# Side-chain substitutions in a minibinder against a nucleotidyl transferase domain protein

An arginine projects from a helix of the target, the polymerase nucleotidyl transferase domain-containing protein of Geosporobacter ferrireducens. Both helices of a 66-residue minibinder reach this residue, as does the loop between them.

Target sequence: MRNFKREIENLKEGIARRFHPKAIVVFGSCAAGTATEKSDIDLCVIIETDNKRKLNGVMSEYIYAEDGLDFDQPVDLLIYTPEEWDKHVKTPGSFANLIEKKGEMIYG

Starting binder: RRSLRAIRRLRRRYFYLLIELFKEFFGGYDPDGAEPATPEDVEIFLEFLEKSYESFRRRVAEILAQ

Predicted structure:
């Protein structure tokens, strides 16, 4: 079992400092306490943007190219705008609802 | 030596970046909604590929020059 707590803290601090999101939520196996050495780090980033695909690309490039962010795992980024998050978060069966119930808010 | 370990780490992170870029632009999965990639999205993707490769190549060259 691994929890990747140090790596997640580094990612949180880097993303928050560079992008100023509304919130960051860890979900998946890291949030469930079932992560192994082979697990991804799953991050949901709630942030205002006009283009989620472009922002995902900019953010992914930043986290993987930045020497100061100490992690060796694949990071899955899932971006919601605040409007999209608010639209889905209370809807049973939506992925936002699952993240709200099972994830851990680490920034915001 | 240390240079080889540093290059292996860079390669691994570059590979993970490529996977995320391909997933985001061509993976087709959006858990709460899906929008197909537009021609503009494809051009943006190609720009990320070019930039990420140039960054990777430059950083490897810097390590090898150490």
């Amino acid at each position: 079992m691994r929890n990747f707590k140090r790596e997640i803290e580094n990612l949180k601090e880097g993303i928050a400092r560079r992008f100023h999101p509304k919130a960051i939520v860890v979900f998946g196996s890291c949030a469930a306490g079932t992560a192994t050495e082979k697990s991804d780090i799953d991050l949901c980033v709630i942030i205002e943007t006009d283009n989620k695909r472009k922002l995902n690309g900019v953010m992914s490039e930043y986290i993987y190219a930045e020497d100061g962010l100490d992690f060796d795992q694949p990071v899955d980024l899932l971006i919601y705008t605040p409007e999209e998050w608010d639209k889905h978060v209370k809807t049973p069966g939506s992925f936002a609802n699952l993240i709200e119930k099972k994830g851990e808010m680490i920034y915001g | 030596r240390r240079s080889l370990r540093a290059i292996r780490r860079l390669r691994r992170r570059y590979f993970y970046l490529l996977i995320e870029l391909f997933k985001e632009f061509f993976g087709g999965y959006d858990p709460d909604g899906a929008e197909p990639a537009t021609p503009e999205d494809v051009e943006i993707f190609l720009e990320f590929l070019e930039k990420s490769y140039e960054s990777f190549r430059r950083r490897v060259a810097e390590i090898l020059a150490q």

That arginine is target R53. The binder's first helix runs from target Y64 and the adjoining acidic loop toward it, the connecting loop rests against target Y80 and F95, and the second helix lies along target K54, G57 and E61. All structures and effects on binding are computed, not measured. Each mutant is made from, and compared with, the best design so far, called the reference. Substitutions always refer to the binder.

(1) In simulations of the complex, R13V+E24D+I44A+F48L is predicted to bind far less favorably than the starting design. In the reference, binder R13 hydrogen-bonds to the backbone of target I63, Y64, L69 and F71, which a valine side chain cannot do. The other substitutions shrink side chains facing the helix that carries target R53. The mutant has no reliable placement, so the loss cannot be apportioned.

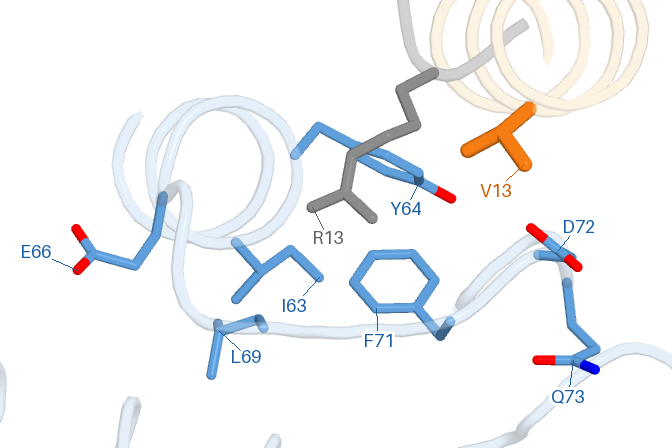
R13V near target I63, Y64, L69 and F71, with the old side chain in gray, the new one in orange and target residues in blue. Only one of the repeated predictions is pictured each time, with dashes for its possible hydrogen bonds; the description keeps to bonds found in a majority of the models.

(2) The K51N mutant is predicted to lose a great deal of affinity. Binder K51 lies against target E61 and forms a salt bridge with it. Asparagine is shorter and uncharged, so reach or charge may matter here, although the mutant complex is too uncertain to confirm this.

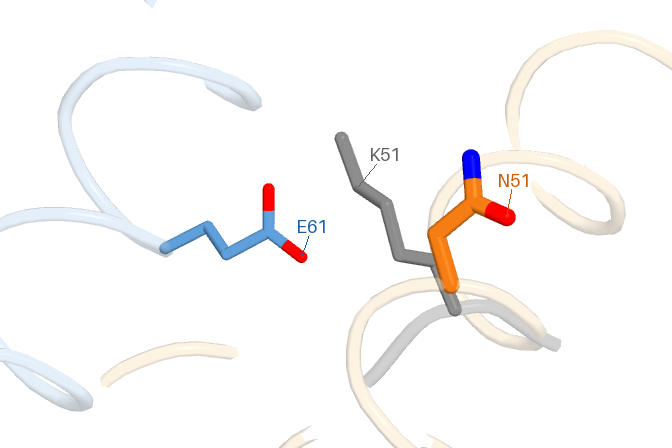
K51N beside target E61, with the mutant laid onto the earlier design's pose.

(3) Our model suggests that R59E hinders recognition of the target. Binder R59 rests on target A65, whereas the glutamate finds no lasting partner, and binder R13 loses its hydrogen bond to the backbone of target L69. A negative charge plausibly sits poorly beside this acidic target loop.

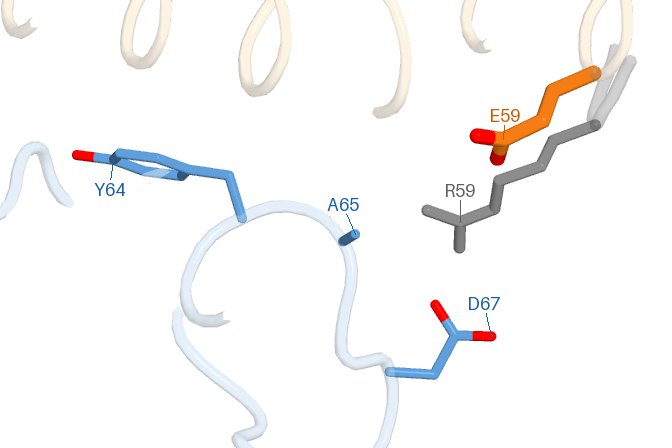
R59E near target Y64, A65 and D67.

(4) The computed effect of R9L+E24K+D32S+D41L is a large fall in affinity. The leucines cannot form the salt bridges from binder R9 to target D70 and D72, or from binder D41 to target R53. Serine is unlikely to replace the hydrogen bonds from binder D32 to target Y80 and the backbone of F95 and A96. No dependable pose emerges, and no single cause is isolated.

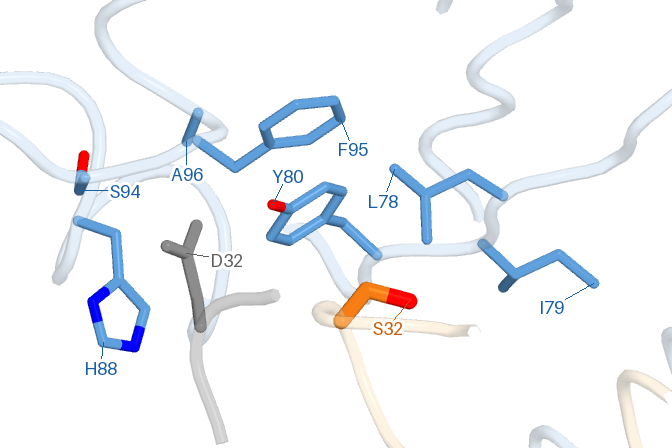
D32S near target Y80, H88, F95 and A96, with the mutant laid onto the earlier design's pose.

(5) When modelled with the target, R9K+F25W+D41E+F48Y binds far less favorably than the reference. Binder K9 retains only the salt bridge to target D70, the tryptophan loses target R53, and the tyrosine shifts from target K54 and G57 toward E61. The salt bridge from binder K51 to that glutamate also disappears. These losses apparently outweigh gains such as a hydrogen bond from binder E41 to target N51.

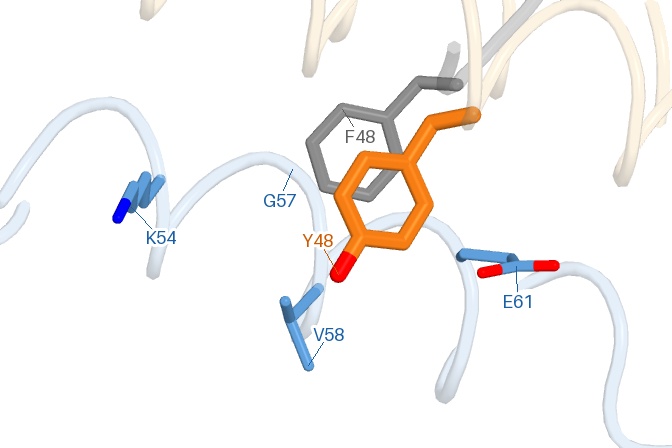
F48Y near target K54, G57, V58 and E61.

(6) R13L+E20F+E24Y is expected to lose much of the reference's affinity. Leucine cannot make the arginine's hydrogen bonds to the target backbone, and bulky rings replace two glutamates that bond to target N56. Lost polar contacts and crowding are both possible causes, but the binder cannot be positioned with confidence.

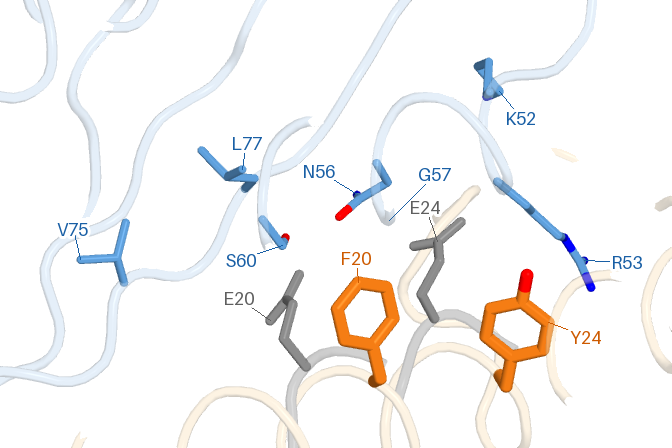
E20F+E24Y near target R53, N56, S60 and L77.

(7) The model suggests that L21Q hinders recognition. The leucine only grazes target G57, while glutamine hydrogen-bonds to target N56 and S60. However, binder E20 loses its own bond to N56, and contacts with target H88 and K54 are lost too. The new hydrogen bonds seem to come at the expense of existing interactions.

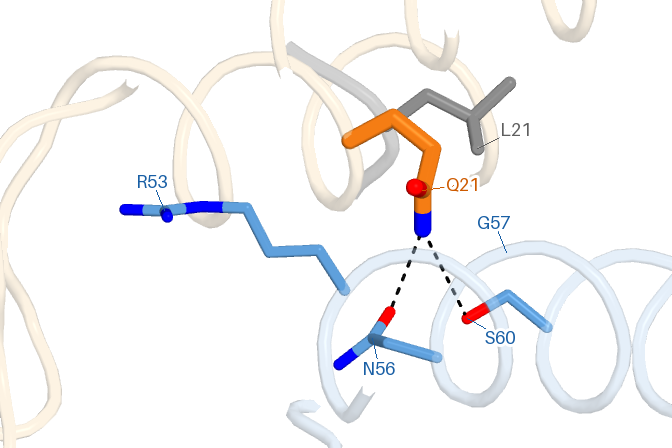
L21Q near target N56, G57 and S60.

(8) The predicted effect of E24V is to raise affinity. Valine gives up the glutamate's hydrogen bond to target N56 but still lies against target R53 and N56, and its backbone still bonds to R53. A compact nonpolar group may cover this patch without the cost of partly burying a charge. E24V is carried forward.

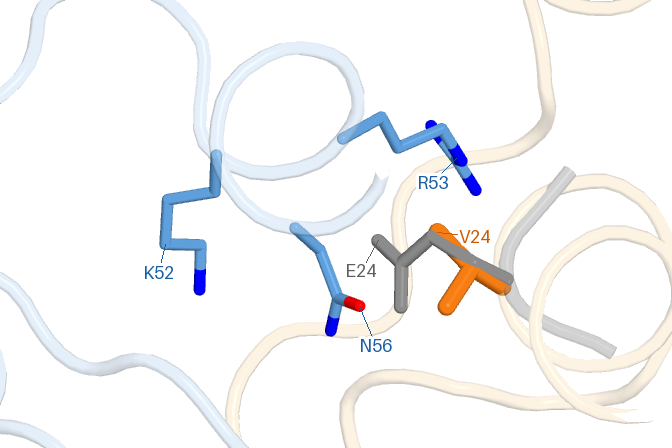
E24V near target K52, R53 and N56.

(9) In complex with the target, the L17H mutant is predicted to bind more favorably than the reference. Histidine preserves the leucine's packing against target S60, E61 and Y64 and adds a hydrogen bond to S60, while binder E20 regains its bond to target N56. A polar ring appears well suited to this partly polar surface. L17H joins the reference.

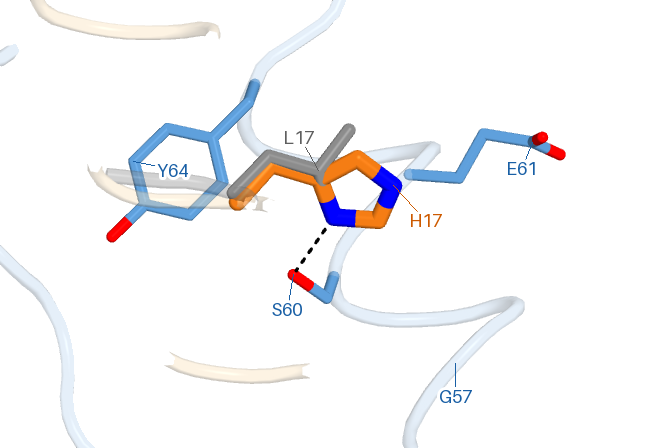
L17H near target S60, E61 and Y64.

(10) F48L is predicted to keep roughly the affinity of the reference. Phenylalanine covers target K54, G57 and V58, whereas leucine reaches only G57. Binder K51 loses its hold on target E61, but binder H17 gains hydrogen bonds to that residue, which may compensate. The reference retains F48.

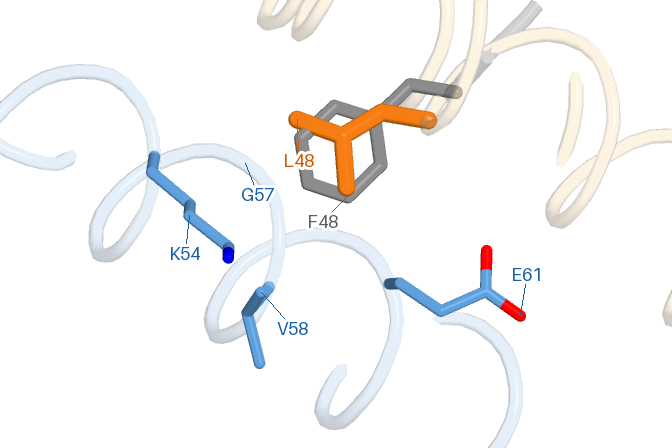
F48L near target K54, G57, V58 and E61.

(11) Our model suggests that I44L has little effect on recognition. In the current reference, isoleucine only brushes target N51 and K54, and leucine settles more fully against K54. The two similar side chains seem interchangeable here, and the substitution is not adopted.

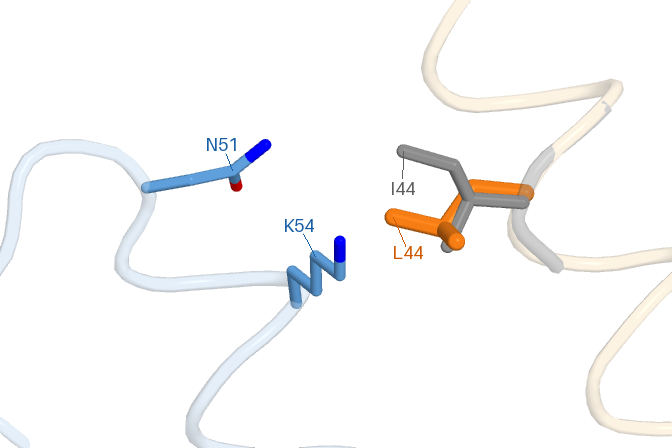
I44L near target N51 and K54.

(12) The computed effect of Y16W+E20Q+D41E is higher affinity. Tryptophan keeps the tyrosine's contacts with target Y64, Q73 and P74 and extends to D72. Glutamine preserves hydrogen bonds to target N56 and the L77 backbone while removing a negative charge near target D76. The longer glutamate maintains the salt bridge to target R53 and also bonds to N51. Any of these could contribute, and all three are carried forward.

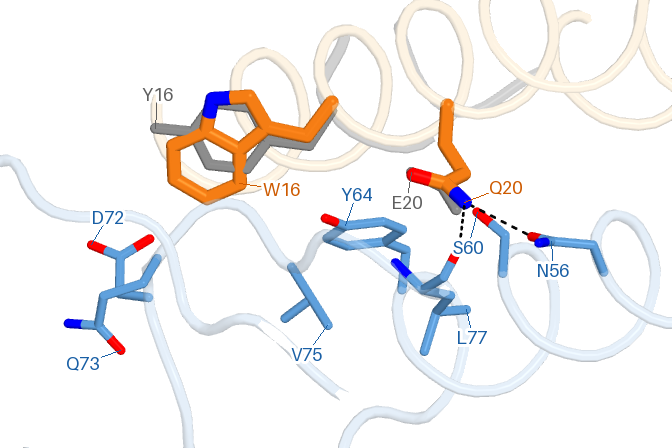
Y16W+E20Q near target N56, Y64, D72, Q73 and L77.

(13) In the modelled complex, Q20H+F25W+Y29W+E41W binds far less favorably than the reference. Histidine loses the glutamine's bond to the backbone of target L77. Binder W29 forfeits the tyrosine's bonds to target N56 and the I79 backbone, and binder W41 gives up the salt bridge to target R53 and the bond to N51. Binder W25 touches more of the target helix, but added bulk apparently cannot repay the polar losses.

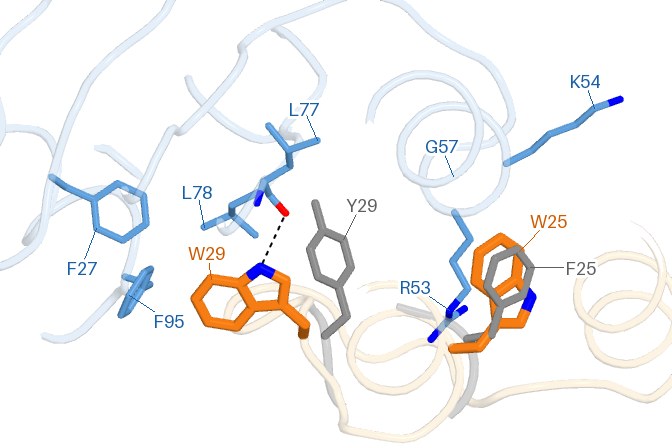
F25W+Y29W near target F27, R53, K54, L78 and F95.

(14) W16Y+H17Q+E41D+E54A is expected to lose affinity. Tyrosine no longer reaches target D72, glutamine keeps target Y64 but loses S60 and E61, and aspartate drops the bond to target N51. Binder position 54 makes no persistent contact in either form. The result fits a general thinning of the interface, without singling out one substitution.

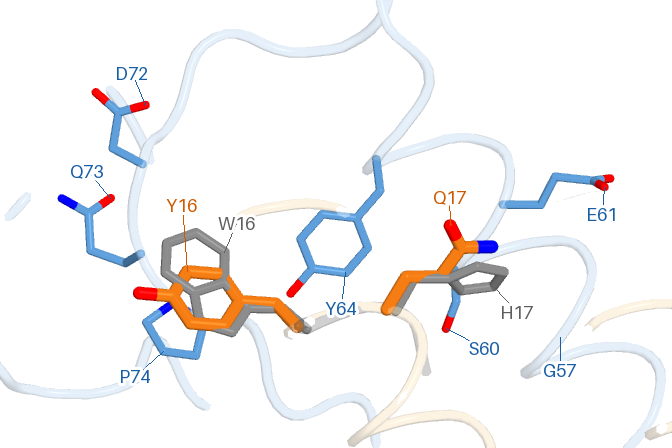
W16Y+H17Q near target S60, E61, Y64 and D72.

(15) The model suggests that Y29A+G33D+E41D leaves recognition about the same. Alanine removes the tyrosine's hydrogen bonds to target N56 and the backbone of L77 and I79, binder D33 finds no stable partner, and binder D41 holds target R53 but not N51. The contacts do not explain why these losses cost so little. The reference is unchanged.

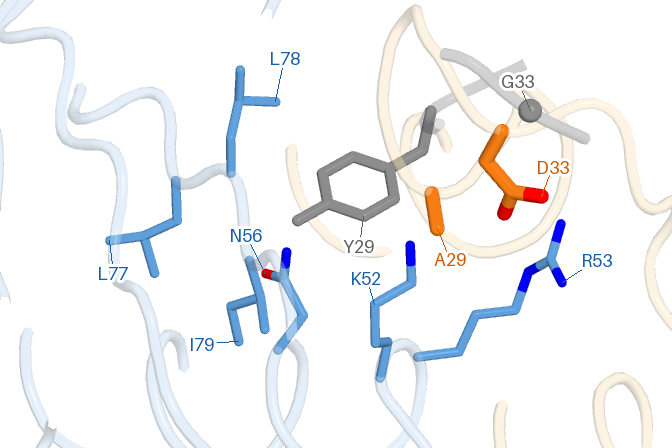
Y29A+G33D near target K52, N56, L77 and I79.

(16) D30T leaves the predicted affinity essentially unchanged. The aspartate forms a salt bridge with target K52 but also lies near the like charge of target E84, while threonine merely skims target R53. Losing an attraction and a repulsion together may amount to an even trade. This mutant does not replace the reference.

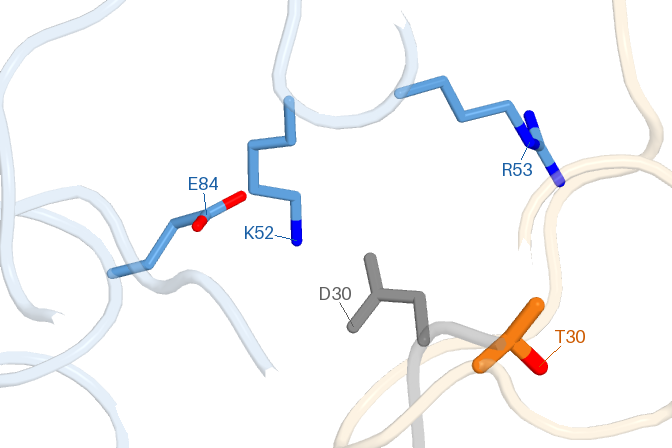
D30T near target K52, R53 and E84.

(17) From simulations of the complex, Y29A+D30T+G33D+K51R is expected to bind more favorably than the reference. The tyrosine's hydrogen bonds are gone, but alanine now lies against target R53 and threonine against target Y80. Binder D33 takes over the salt bridge to target K52, along with the proximity to E84. Arginine preserves the lysine's packing and salt bridge with target E61. The loop substitutions appear in the neutral mutants 15 and 16, so the gain may come from combining them, from K51R, or from both. All four are carried forward.

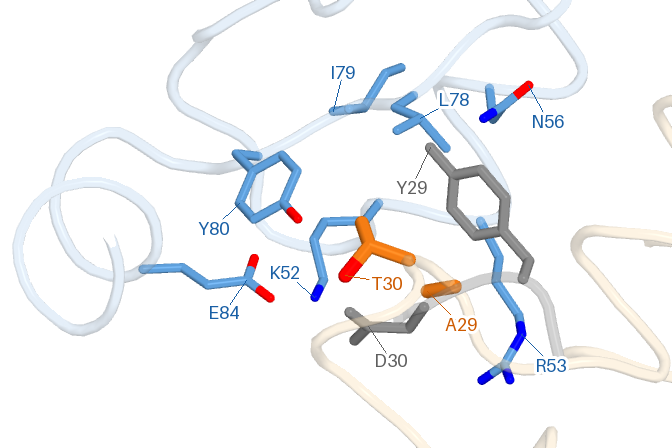
Y29A+D30T near target K52, R53, Y80 and E84.

(18) R13K is predicted to keep about the same affinity. Lysine still lies against target Y64 and F71 and bonds to the F71 backbone, although the arginine's bonds to target I63, Y64 and L69 are lost. A long, positively charged side chain may therefore matter more than the full set of hydrogen bonds. The reference retains R13.

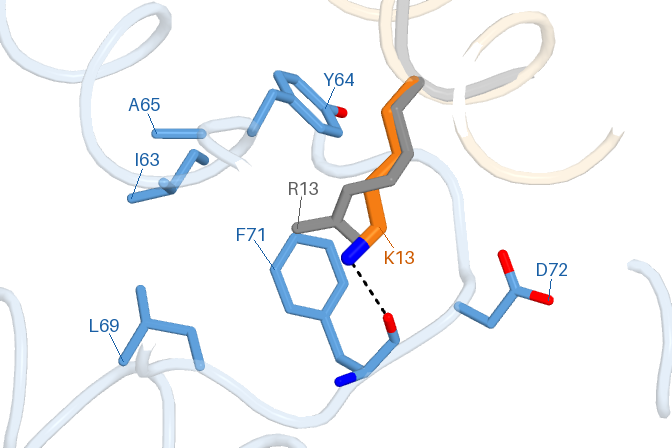
R13K near target I63, Y64, L69 and F71.

(19) Our model suggests that L10F+R13Q+A37F severely hinders recognition. Binder L10 and A37 touch target E66 and R53, respectively, where larger rings may not fit, and glutamine removes the positive charge at binder position 13. With no trustworthy pose for the mutant, these explanations remain conjectures, and the reference stands.

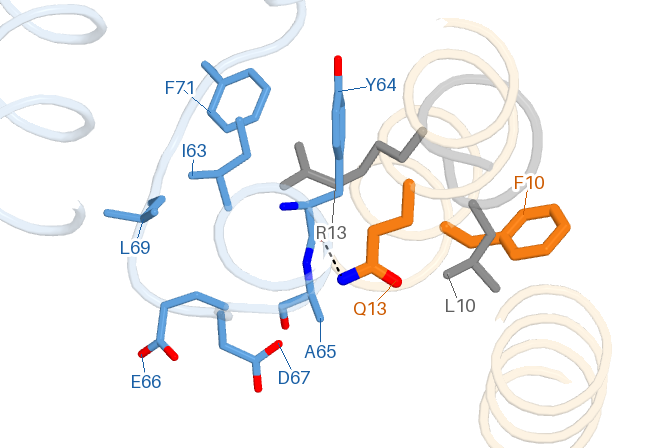
L10F+R13Q near target Y64, E66, L69 and F71.

The best design is mutant 17, which is predicted to bind far more favorably than the starting binder and has a confidently modelled interface. Relative to the start, it carries Y16W+L17H+E20Q+E24V+Y29A+D30T+G33D+D41E+K51R.

Final binder: RRSLRAIRRLRRRYFWHLIQLFKVFFGGATPDDAEPATPEEVEIFLEFLERSYESFRRRVAEILAQ

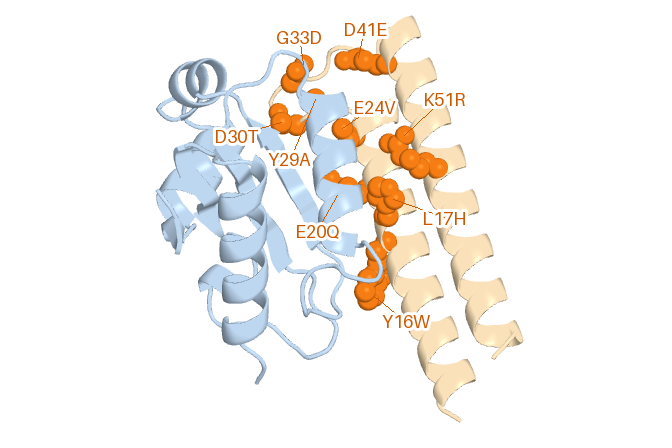
The whole final complex, with the target in pale blue, the binder in pale orange and the side chains that differ from the start as orange spheres.

On the binder's first helix, the predictions favor arginine or lysine at 13 against the target backbone around F71, histidine at 17 to pair with target S60, and a compact valine at 24 against target R53 and N56. Tryptophan at 16 over target Y64, neutral glutamine at 20 near target D76, and glutamate at 41 in the second helix, facing target R53, are favored as a group.

Elsewhere on the second helix, the predictions favor a long basic side chain at 51 opposite target E61, while the nonpolar residues at 44 and 48 each tolerate leucine. In the loop, the best design keeps D32 against target Y80 and F95, and combines small residues at 29 and 30 with an aspartate at 33 that reaches target K52.

The predictions disfavor glutamine at binder position 21, asparagine at 51 and glutamate at 59. On the less direct evidence of combined substitutions, they also argue against removing the charge at 13 or 41, and against replacing several hydrogen-bonding side chains with bulky aromatic rings.